# Fitting a nanobody to the loops of a nitrite reductase subunit

A site built mostly from loops, with hydrophobic side chains among charged groups and exposed backbone, asks a binder to cover the oily parts without stranding the polar ones. The target here is the small subunit of a bacterial nitrite reductase (NADH), and the binder is a 118-residue nanobody. All structures and binding effects are computed estimates that only experiments could confirm.

Target sequence: MTAVLEPTWVNVCALRMLPPEHGVAVLLPSGEQIAVFRTQDDELFALDNLDPVSGAAVLSRGIVGDRAGRPVVSSPMHKQAFDLRTGRCLDDPTIFVRAHPVRLVAETVQVGRP

Starting nanobody: QVQLQESGGGLVQPGGSLRLSCIASGRTDSTFTMGWFRQVPGKERTFVSGIILYTDYTYYVNSVKGRFTISRDRAKNTVYLQMNSLKPEDTAVYYCAARARGREGLYWGQGTQVTVSS

Modelled complex:
Amino acid sequence: MTAVLEPTWVNVCALRMLPPEHGVAVLLPSGEQIAVFRTQDDELFALDNLDPVSGAAVLSRGIVGDRAGRPVVSSPMHKQAFDLRTGRCLDDPTIFVRAHPVRLVAETVQVGRP
Amino acid sequence: QVQLQESGGGLVQPGGSLRLSCIASGRTDSTFTMGWFRQVPGKERTFVSGIILYTDYTYYVNSVKGRFTISRDRAKNTVYLQMNSLKPEDTAVYYCAARARGREGLYWGQGTQVTVSS
């Protein structure tokens, strides 16, 4: 098993485009659509925007919240709650989306790519 | 409408390896996750590992991380579970499962027995 390499960081949006308690959809140069979220505690998270249950790219429009201390986003289509750190659905282990590393550098949000 | 067929189970010594296969057939176009569950007699099936079919992103429960690897071959419509460093507590019937849009429950395979004993 080879060691995991450092992610390639891609600029995705300015922080000002991401209000607290909200998500925004961003299109990466690869054509992938990422949902980037900011919590009321100013944590940043990134998940694939595609909701696998509905097949629609809508997670950025979900409701950011908290379930028992976990930051989550609830899908607008089927109300599944996804853990923002891991991309796992809290109620069903077979439902999950890819979580991406995210960071803030000089007012720019960056997403890590493998 | 999705049929799943597992193979590759068997008896191994602790520390040994097995590779499970699951071939999916039928109407697979709406399937978005495939994965593995396992069941010890008298207990409920528990999730082991899954793969998102449109990205190949994988997930593992903590008890198998670093020992098990899920992968797939798109051309053969097959998902694999490579199980290394097997322990007696891995003994179970392993079920392939698939989740598809528009279906409330999971599709299940028939199960394949894995037995790890010294």
């Amino acid at each position: 098993m080879t060691a995991v390499l450092e992610p390639t960081w891609v600029n995705v949006c300015a922080l000002r485009m991401l209000p607290p308690e909200h998500g925004v959809a961003v299109l990466l140069p690869s054509g992938e659509q990422i949902a980037v979220f900011r919590t009321q505690d100013d944590e940043l998270f990134a998940l694939d925007n595609l909701d696998p249950v509905s097949g629609a790219a809508v997670l950025s429009r979900g409701i950011v919240g908290d379930r028992a201390g976990r930051p989550v986003v609830s899908s607008p289509m089927h109300k599944q709650a996804f853990d923002l750190r891991t991309g796992r659905c809290l109620d069903d282990p077979t439902i999950f989306v890819r979580a991406h590393p995210v960071r803030l550098v000089a007012e720019t949000v960056q997403v890590g790519r493998p | 409408q999705v049929q799943l067929q597992e193979s590759g189970g068997g008896l191994v010594q602790p520390g040994g390896s097995l590779r499970l296969s699951c071939i999916a057939s039928g109407r697979t176009d709406s399937t978005f996750t495939m994965g593995w569950f396992r069941q010890v007699p008298g207990k409920e099936r528990t999730f082991v590992s899954g793969i998102i079919l449109y990205t190949d992103y994988t997930y593992y429960v903590n008890s198998v991380k670093g020992r098990f690897t899920i992968s797939r071959d798109r051309a053969k419509n097959t998902v694999y579970l490579q199980m290394n460093s097997l322990k007696p507590e891995d003994t179970a019937v392993y079920y392939c499962a698939a989740r598809a849009r528009g279906r409330e429950g999971l599709y299940w395979g028939q199960g394949t027995q894995v037995t790890v004993s010294s």

Numbering runs sequentially along each chain, without an antibody scheme. The nanobody initially meets two stretches of the target, Leu50 to Ser54 and Arg88 to Arg98. Mutations are always in the nanobody, and each design is built from and compared with the running best.

## 1. Y59H

Y59H, in CDR2, is predicted to improve binding. Tyr59 lies against the target's Arg88 and Phe96 and hydrogen-bonds to Arg88. The smaller histidine keeps the packing but loses that bond.

Elsewhere, the binder's Ile52 reaches target Pro52 and its Tyr54 bonds to the backbone of target Ser54, while CDR3 gives up hydrogen bonds to Thr94 and Pro52. A smaller ring may let CDR2 settle better, though these mixed changes give no clear explanation. His59 is carried forward.

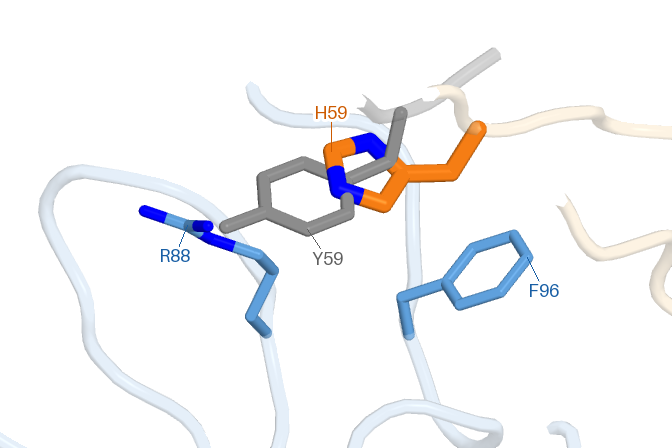
Y59H beside target Arg88 and Phe96, with the old side chain gray, the new one orange and target residues blue. The close-ups each come from a single predicted structure, whose polar contacts are dashed; only those that persist from model to model count as bonds in the text.

## 2. F32W and I52R

Together, F32W and I52R are predicted to impair binding severely. Phe32, in CDR1, covers the target's Pro52, Val53 and Ile95, while Ile52, in CDR2, touches Pro52 and Phe96. The variant cannot be placed reliably on the target. Extra bulk or a charge against these hydrophobic surfaces could be responsible.

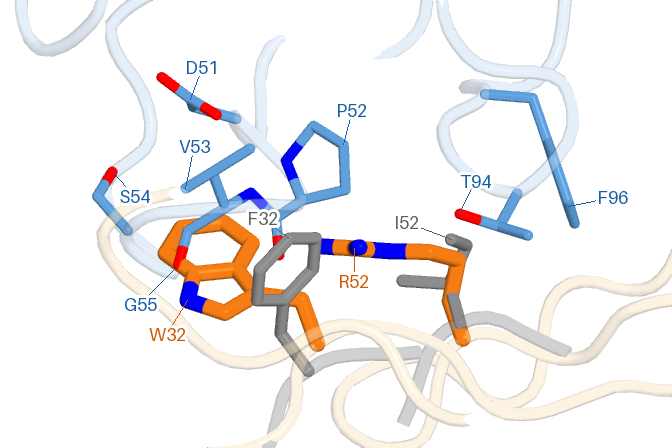
F32W and I52R laid onto the earlier pose, near target Pro52, Val53 and Phe96.

## 3. F32L and R101K

Pairing F32L with R101K is also expected to impair binding sharply, and no dependable complex emerges. Arg101, in CDR3, rests on target Val53 and bonds to its backbone. Lysine keeps the charge but lacks arginine's flat, branched tip, and leucine lacks the aromatic face of Phe32. Either loss might matter.

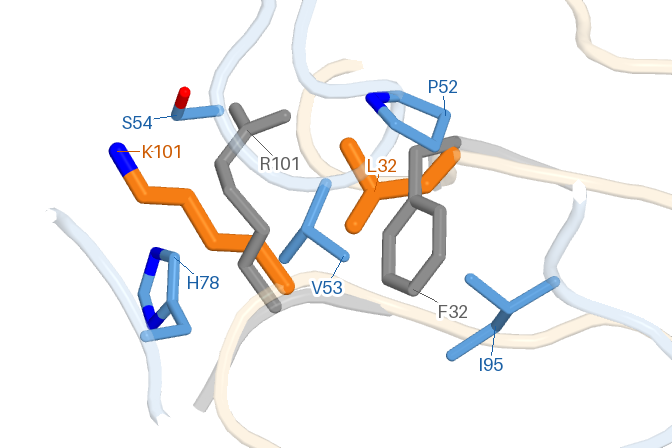
F32L and R101K laid onto the earlier pose, near target Pro52, Val53 and Ile95.

## 4. Y57P

On its own, Y57P is predicted to impair binding greatly. In CDR2, Tyr57 spans the target's Phe96, Val97 and Arg98, whereas proline reaches only Phe96. The binder's Tyr54 also leaves Ser54, and framework Phe37 leaves Pro93. Proline restricts the backbone, so it may hold this version of the loop in an awkward shape.

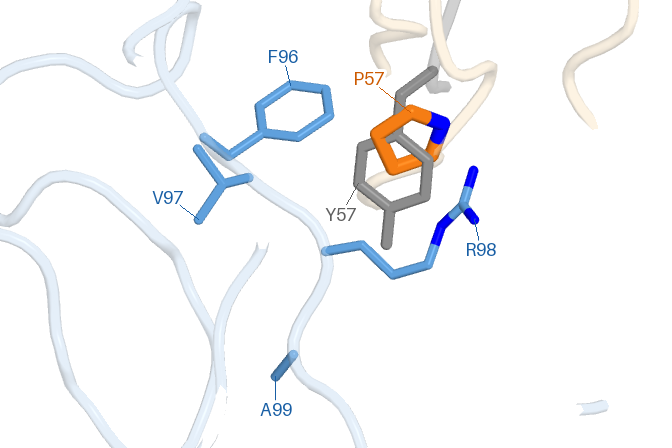
Y57P beside target Phe96, Val97 and Arg98.

## 5. I52N and Y57I

Combining I52N and Y57I is predicted to improve binding. Asn52 gives up isoleucine's contact with target Pro52, but stays against Phe96 and hydrogen-bonds to its backbone. Ile57 touches only Phe96, and the binder's Thr55 gains a backbone hydrogen bond to Arg98.

The contacts with Ser54 and Pro93 that vanish in design 4 vanish here too, although His59 now reaches Pro93. The new polar pairing plausibly offsets the losses, but neither mutation is tested alone. Both enter the running best.

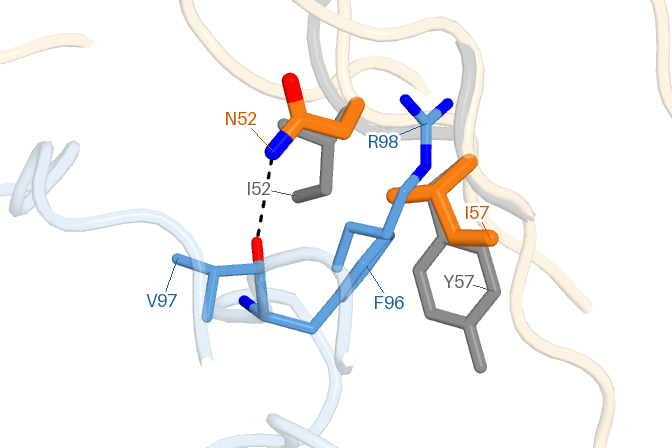
I52N and Y57I near target Phe96, Val97 and Arg98, with the old binder laid onto the new pose.

## 6. H59W and R99H

A large impairment of binding is predicted for H59W with R99H. In the running best, His59 bonds to target Arg88 and nestles against Pro93 and Phe96. Arg99, in CDR3, forms a salt bridge with Asp92 and a hydrogen bond to Thr94. The variant's placement is uncertain. Tryptophan may crowd its site, while a short, mostly neutral histidine is unlikely to sustain the salt bridge.

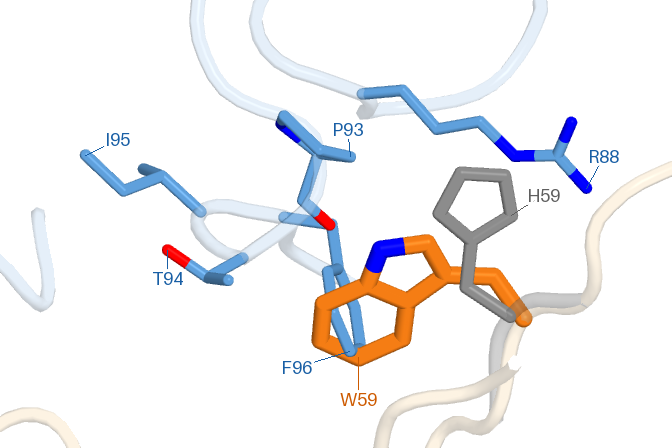
H59W laid onto the earlier pose, near target Arg88, Pro93 and Phe96.

## 7. G50A and N52Y

G50A and N52Y, both in CDR2, are predicted to impair binding heavily, leaving no credible arrangement. Gly50 only grazes target Phe96, and Asn52 bonds to that residue's backbone. Both replacements add volume there, and tyrosine removes the short amide, so crowding and a lost bond are both possible causes.

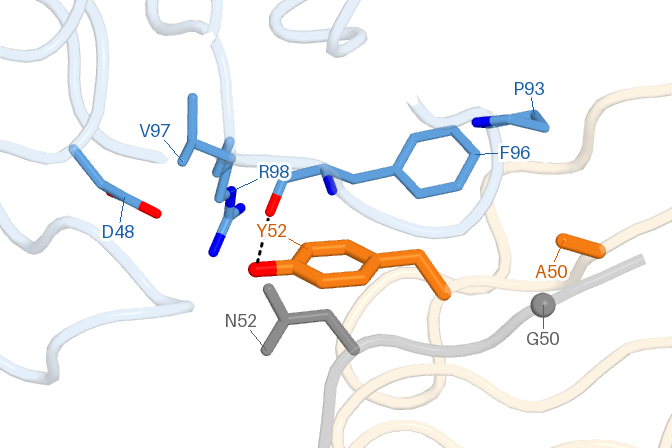
G50A and N52Y near target Phe96 and Val97.

## 8. F32Y and I51V

With F32Y and I51V, predicted binding is essentially unchanged. Tyr32 still covers target Pro52 and Val53, though it no longer meets Ile95. Val51, like isoleucine, merely brushes Phe96. Keeping a similar ring at position 32 appears sufficient. The running best stays as it is.

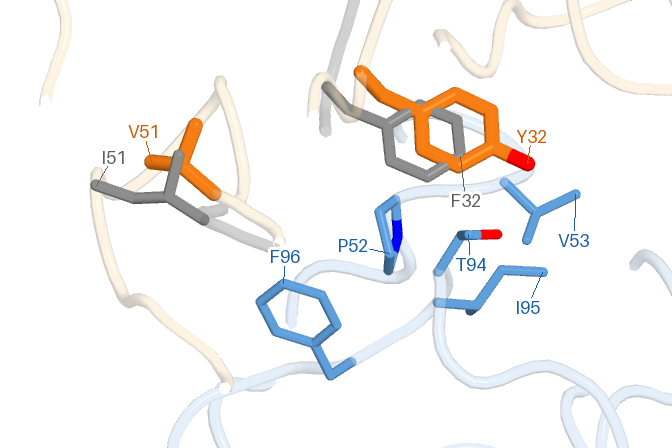
F32Y and I51V near target Pro52, Val53 and Phe96.

## 9. F32M and R101G

Introducing F32M and R101G is predicted to impair binding drastically. Arg101 now lies along the target from Pro52 to Gly55, and Phe32 covers part of the same loop. The variant has no trustworthy pose, perhaps because glycine removes one side chain while flexible methionine replaces a rigid ring.

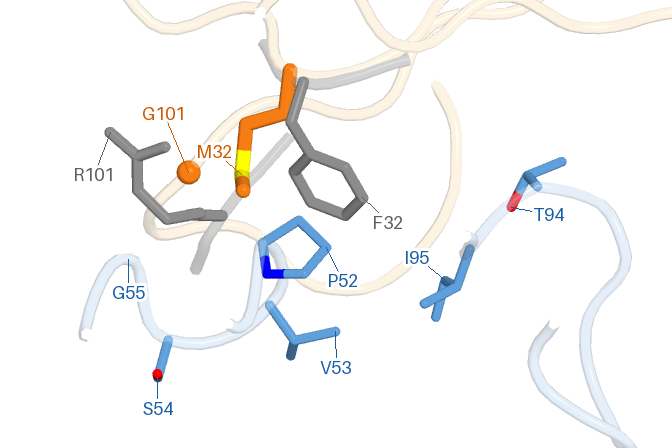
F32M and R101G laid onto the earlier pose, near target Pro52 to Gly55.

## 10. R99Y and R101Q

The CDR3 pair R99Y and R101Q is expected to impair binding strongly, and its position on the target is unresolved. Tyrosine cannot form Arg99's salt bridge with target Asp92, and glutamine offers less length than Arg101 to lay along the Pro52 loop. Their separate costs are unknown.

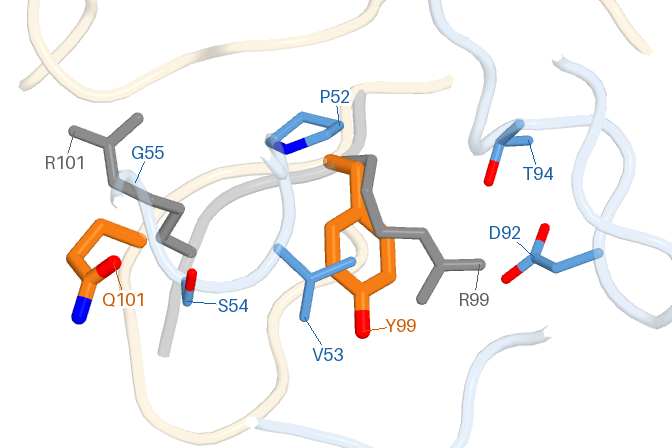
R99Y and R101Q laid onto the earlier pose, near target Asp92, Thr94 and Val53.

## 11. F32Y and T33L

For F32Y with T33L, the prediction is badly impaired binding, with no reliable complex. In CDR1, Thr33 bonds to the backbone of target Thr94 and touches Phe96. Leucine is larger and has no hydroxyl. Since Tyr32 is tolerated in design 8, T33L is the likelier cause.

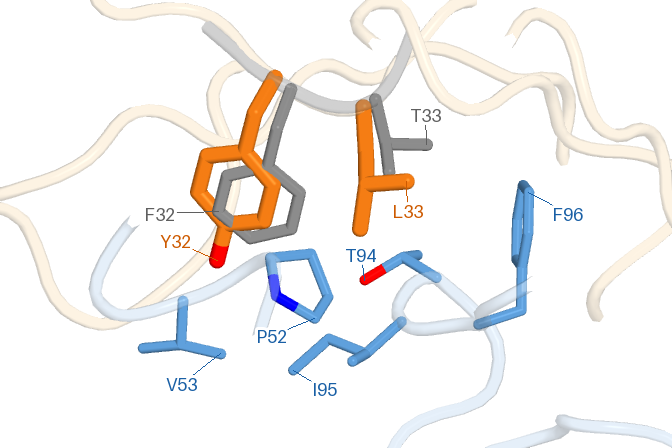
F32Y and T33L near target Val53, Thr94 and Phe96.

## 12. N52T and R101S

N52T plus R101S is predicted to impair binding profoundly, and the model finds no convincing fit. Both replacements are polar but shorter. Threonine may fall short of the target's Phe96 backbone, and serine is unlikely to cover Pro52 to Gly55 as arginine does.

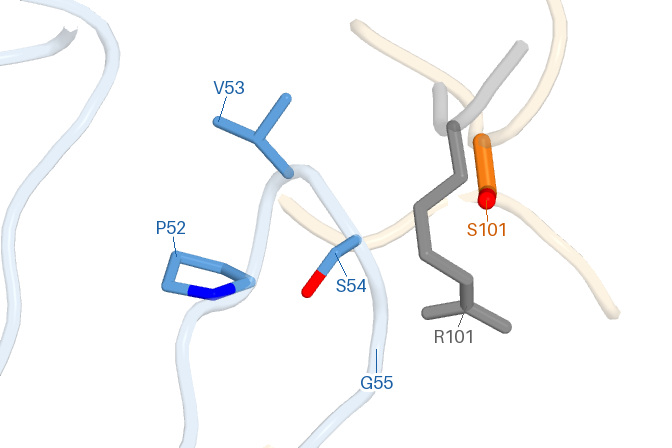
R101S laid onto the earlier pose, near target Pro52 to Gly55.

## 13. F32L and T58A

Binding is predicted to be much impaired by F32L with T58A, again without a dependable pose. Thr58, in CDR2, has only marginal contact with target Phe96. Suspicion therefore falls on losing the ring over Pro52, Val53 and Ile95, as in design 3, although Thr58 could help shape its own loop.

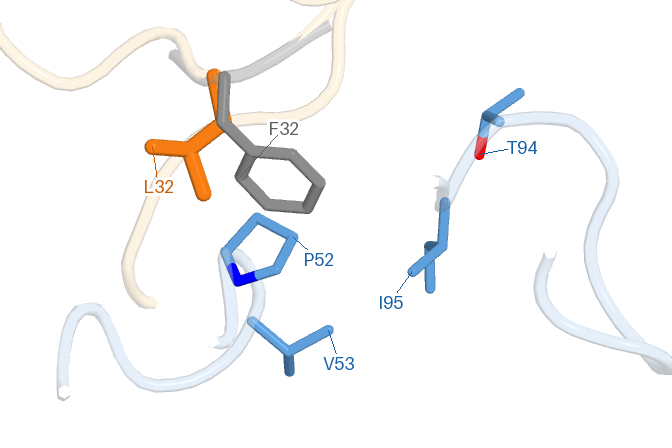
F32L laid onto the earlier pose, near target Pro52, Val53 and Ile95.

## 14. Y54L and I57P

Y54L with I57P is predicted to improve binding. Where Tyr54 touches only target Leu50, leucine also reaches Pro52. Pro57 extends isoleucine's contact with Phe96 to Val97 and Arg98. The binder's Thr55 gains a hydrogen bond to Asp48, and Arg101 regains one to the Pro52 backbone.

Proline fares poorly here in design 4, but it now has Asn52 and Leu54 as neighbors, which may favor a loop shape that it suits. Both mutations are carried forward.

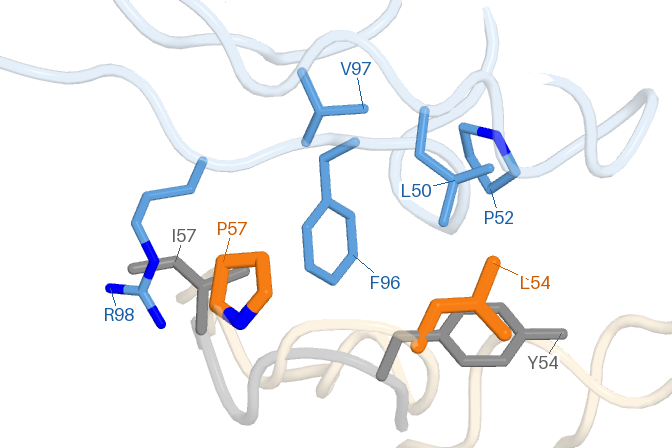
Y54L and I57P near target Leu50, Pro52 and Phe96 to Arg98.

## 15. F32Y and I51V

Applied to the new running best, F32Y and I51V make no appreciable difference to predicted binding. As before, tyrosine retains target Pro52 and Val53 but not Ile95, and Val51 stays at the fringe of Phe96. Neither is kept.

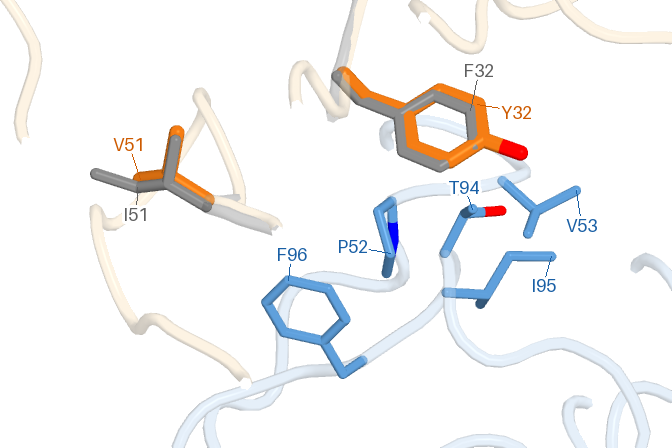
F32Y and I51V near target Pro52, Val53, Ile95 and Phe96.

## 16. I51F and N52W

I51F and N52W are predicted to impair binding severely, and the complex cannot be modelled with confidence. Ile51 only skims target Phe96, while Asn52 bonds to its backbone. Large rings at both positions probably overfill this space or distort CDR2, besides removing the amide.

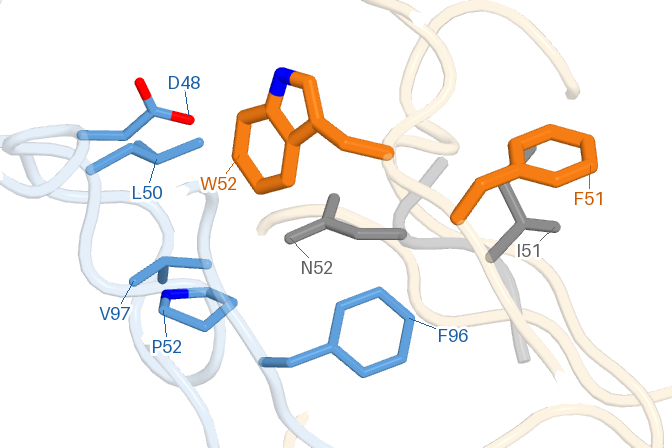
I51F and N52W near target Leu50, Pro52 and Phe96.

## What this target wants

The overall best is design 14, carrying I52N, Y54L, Y57P and Y59H, all in CDR2. Its interface is modelled with confidence, and its predicted binding is far better than the start's.

Final nanobody: QVQLQESGGGLVQPGGSLRLSCIASGRTDSTFTMGWFRQVPGKERTFVSGINLLTDPTHYVNSVKGRFTISRDRAKNTVYLQMNSLKPEDTAVYYCAARARGREGLYWGQGTQVTVSS

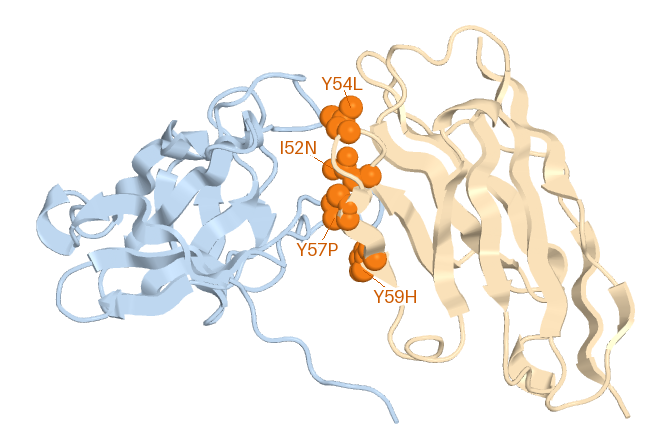
The final complex, with the target pale blue, the binder pale orange and side chains that differ from the start as orange spheres.

The predictions favor compact side chains around the target's Phe96: Asn52 and Thr33 to pair with nearby backbone, and His59 to meet Arg88 and Pro93. They favor hydrophobic Leu54 against Leu50 and Pro52, with Thr55 bonding to Asp48 and Arg98. Pro57 is favored only alongside the other CDR2 changes.

On the target's Pro52 loop, the predictions favor phenylalanine or tyrosine at binder position 32 and a long arginine at 101. Arg99 supplies the charge opposite Asp92, while Phe37, Phe47 and Leu106 surround Thr94. Framework Lys65 sits near the like-charged Arg88, a possible cost that remains untested.

The changes to avoid are bulky residues at 33, 52 or 59, loss of the ring at 32, and replacement of Arg99 or Arg101. These warnings come from paired mutations, so the blame assigned to any one position is an inference.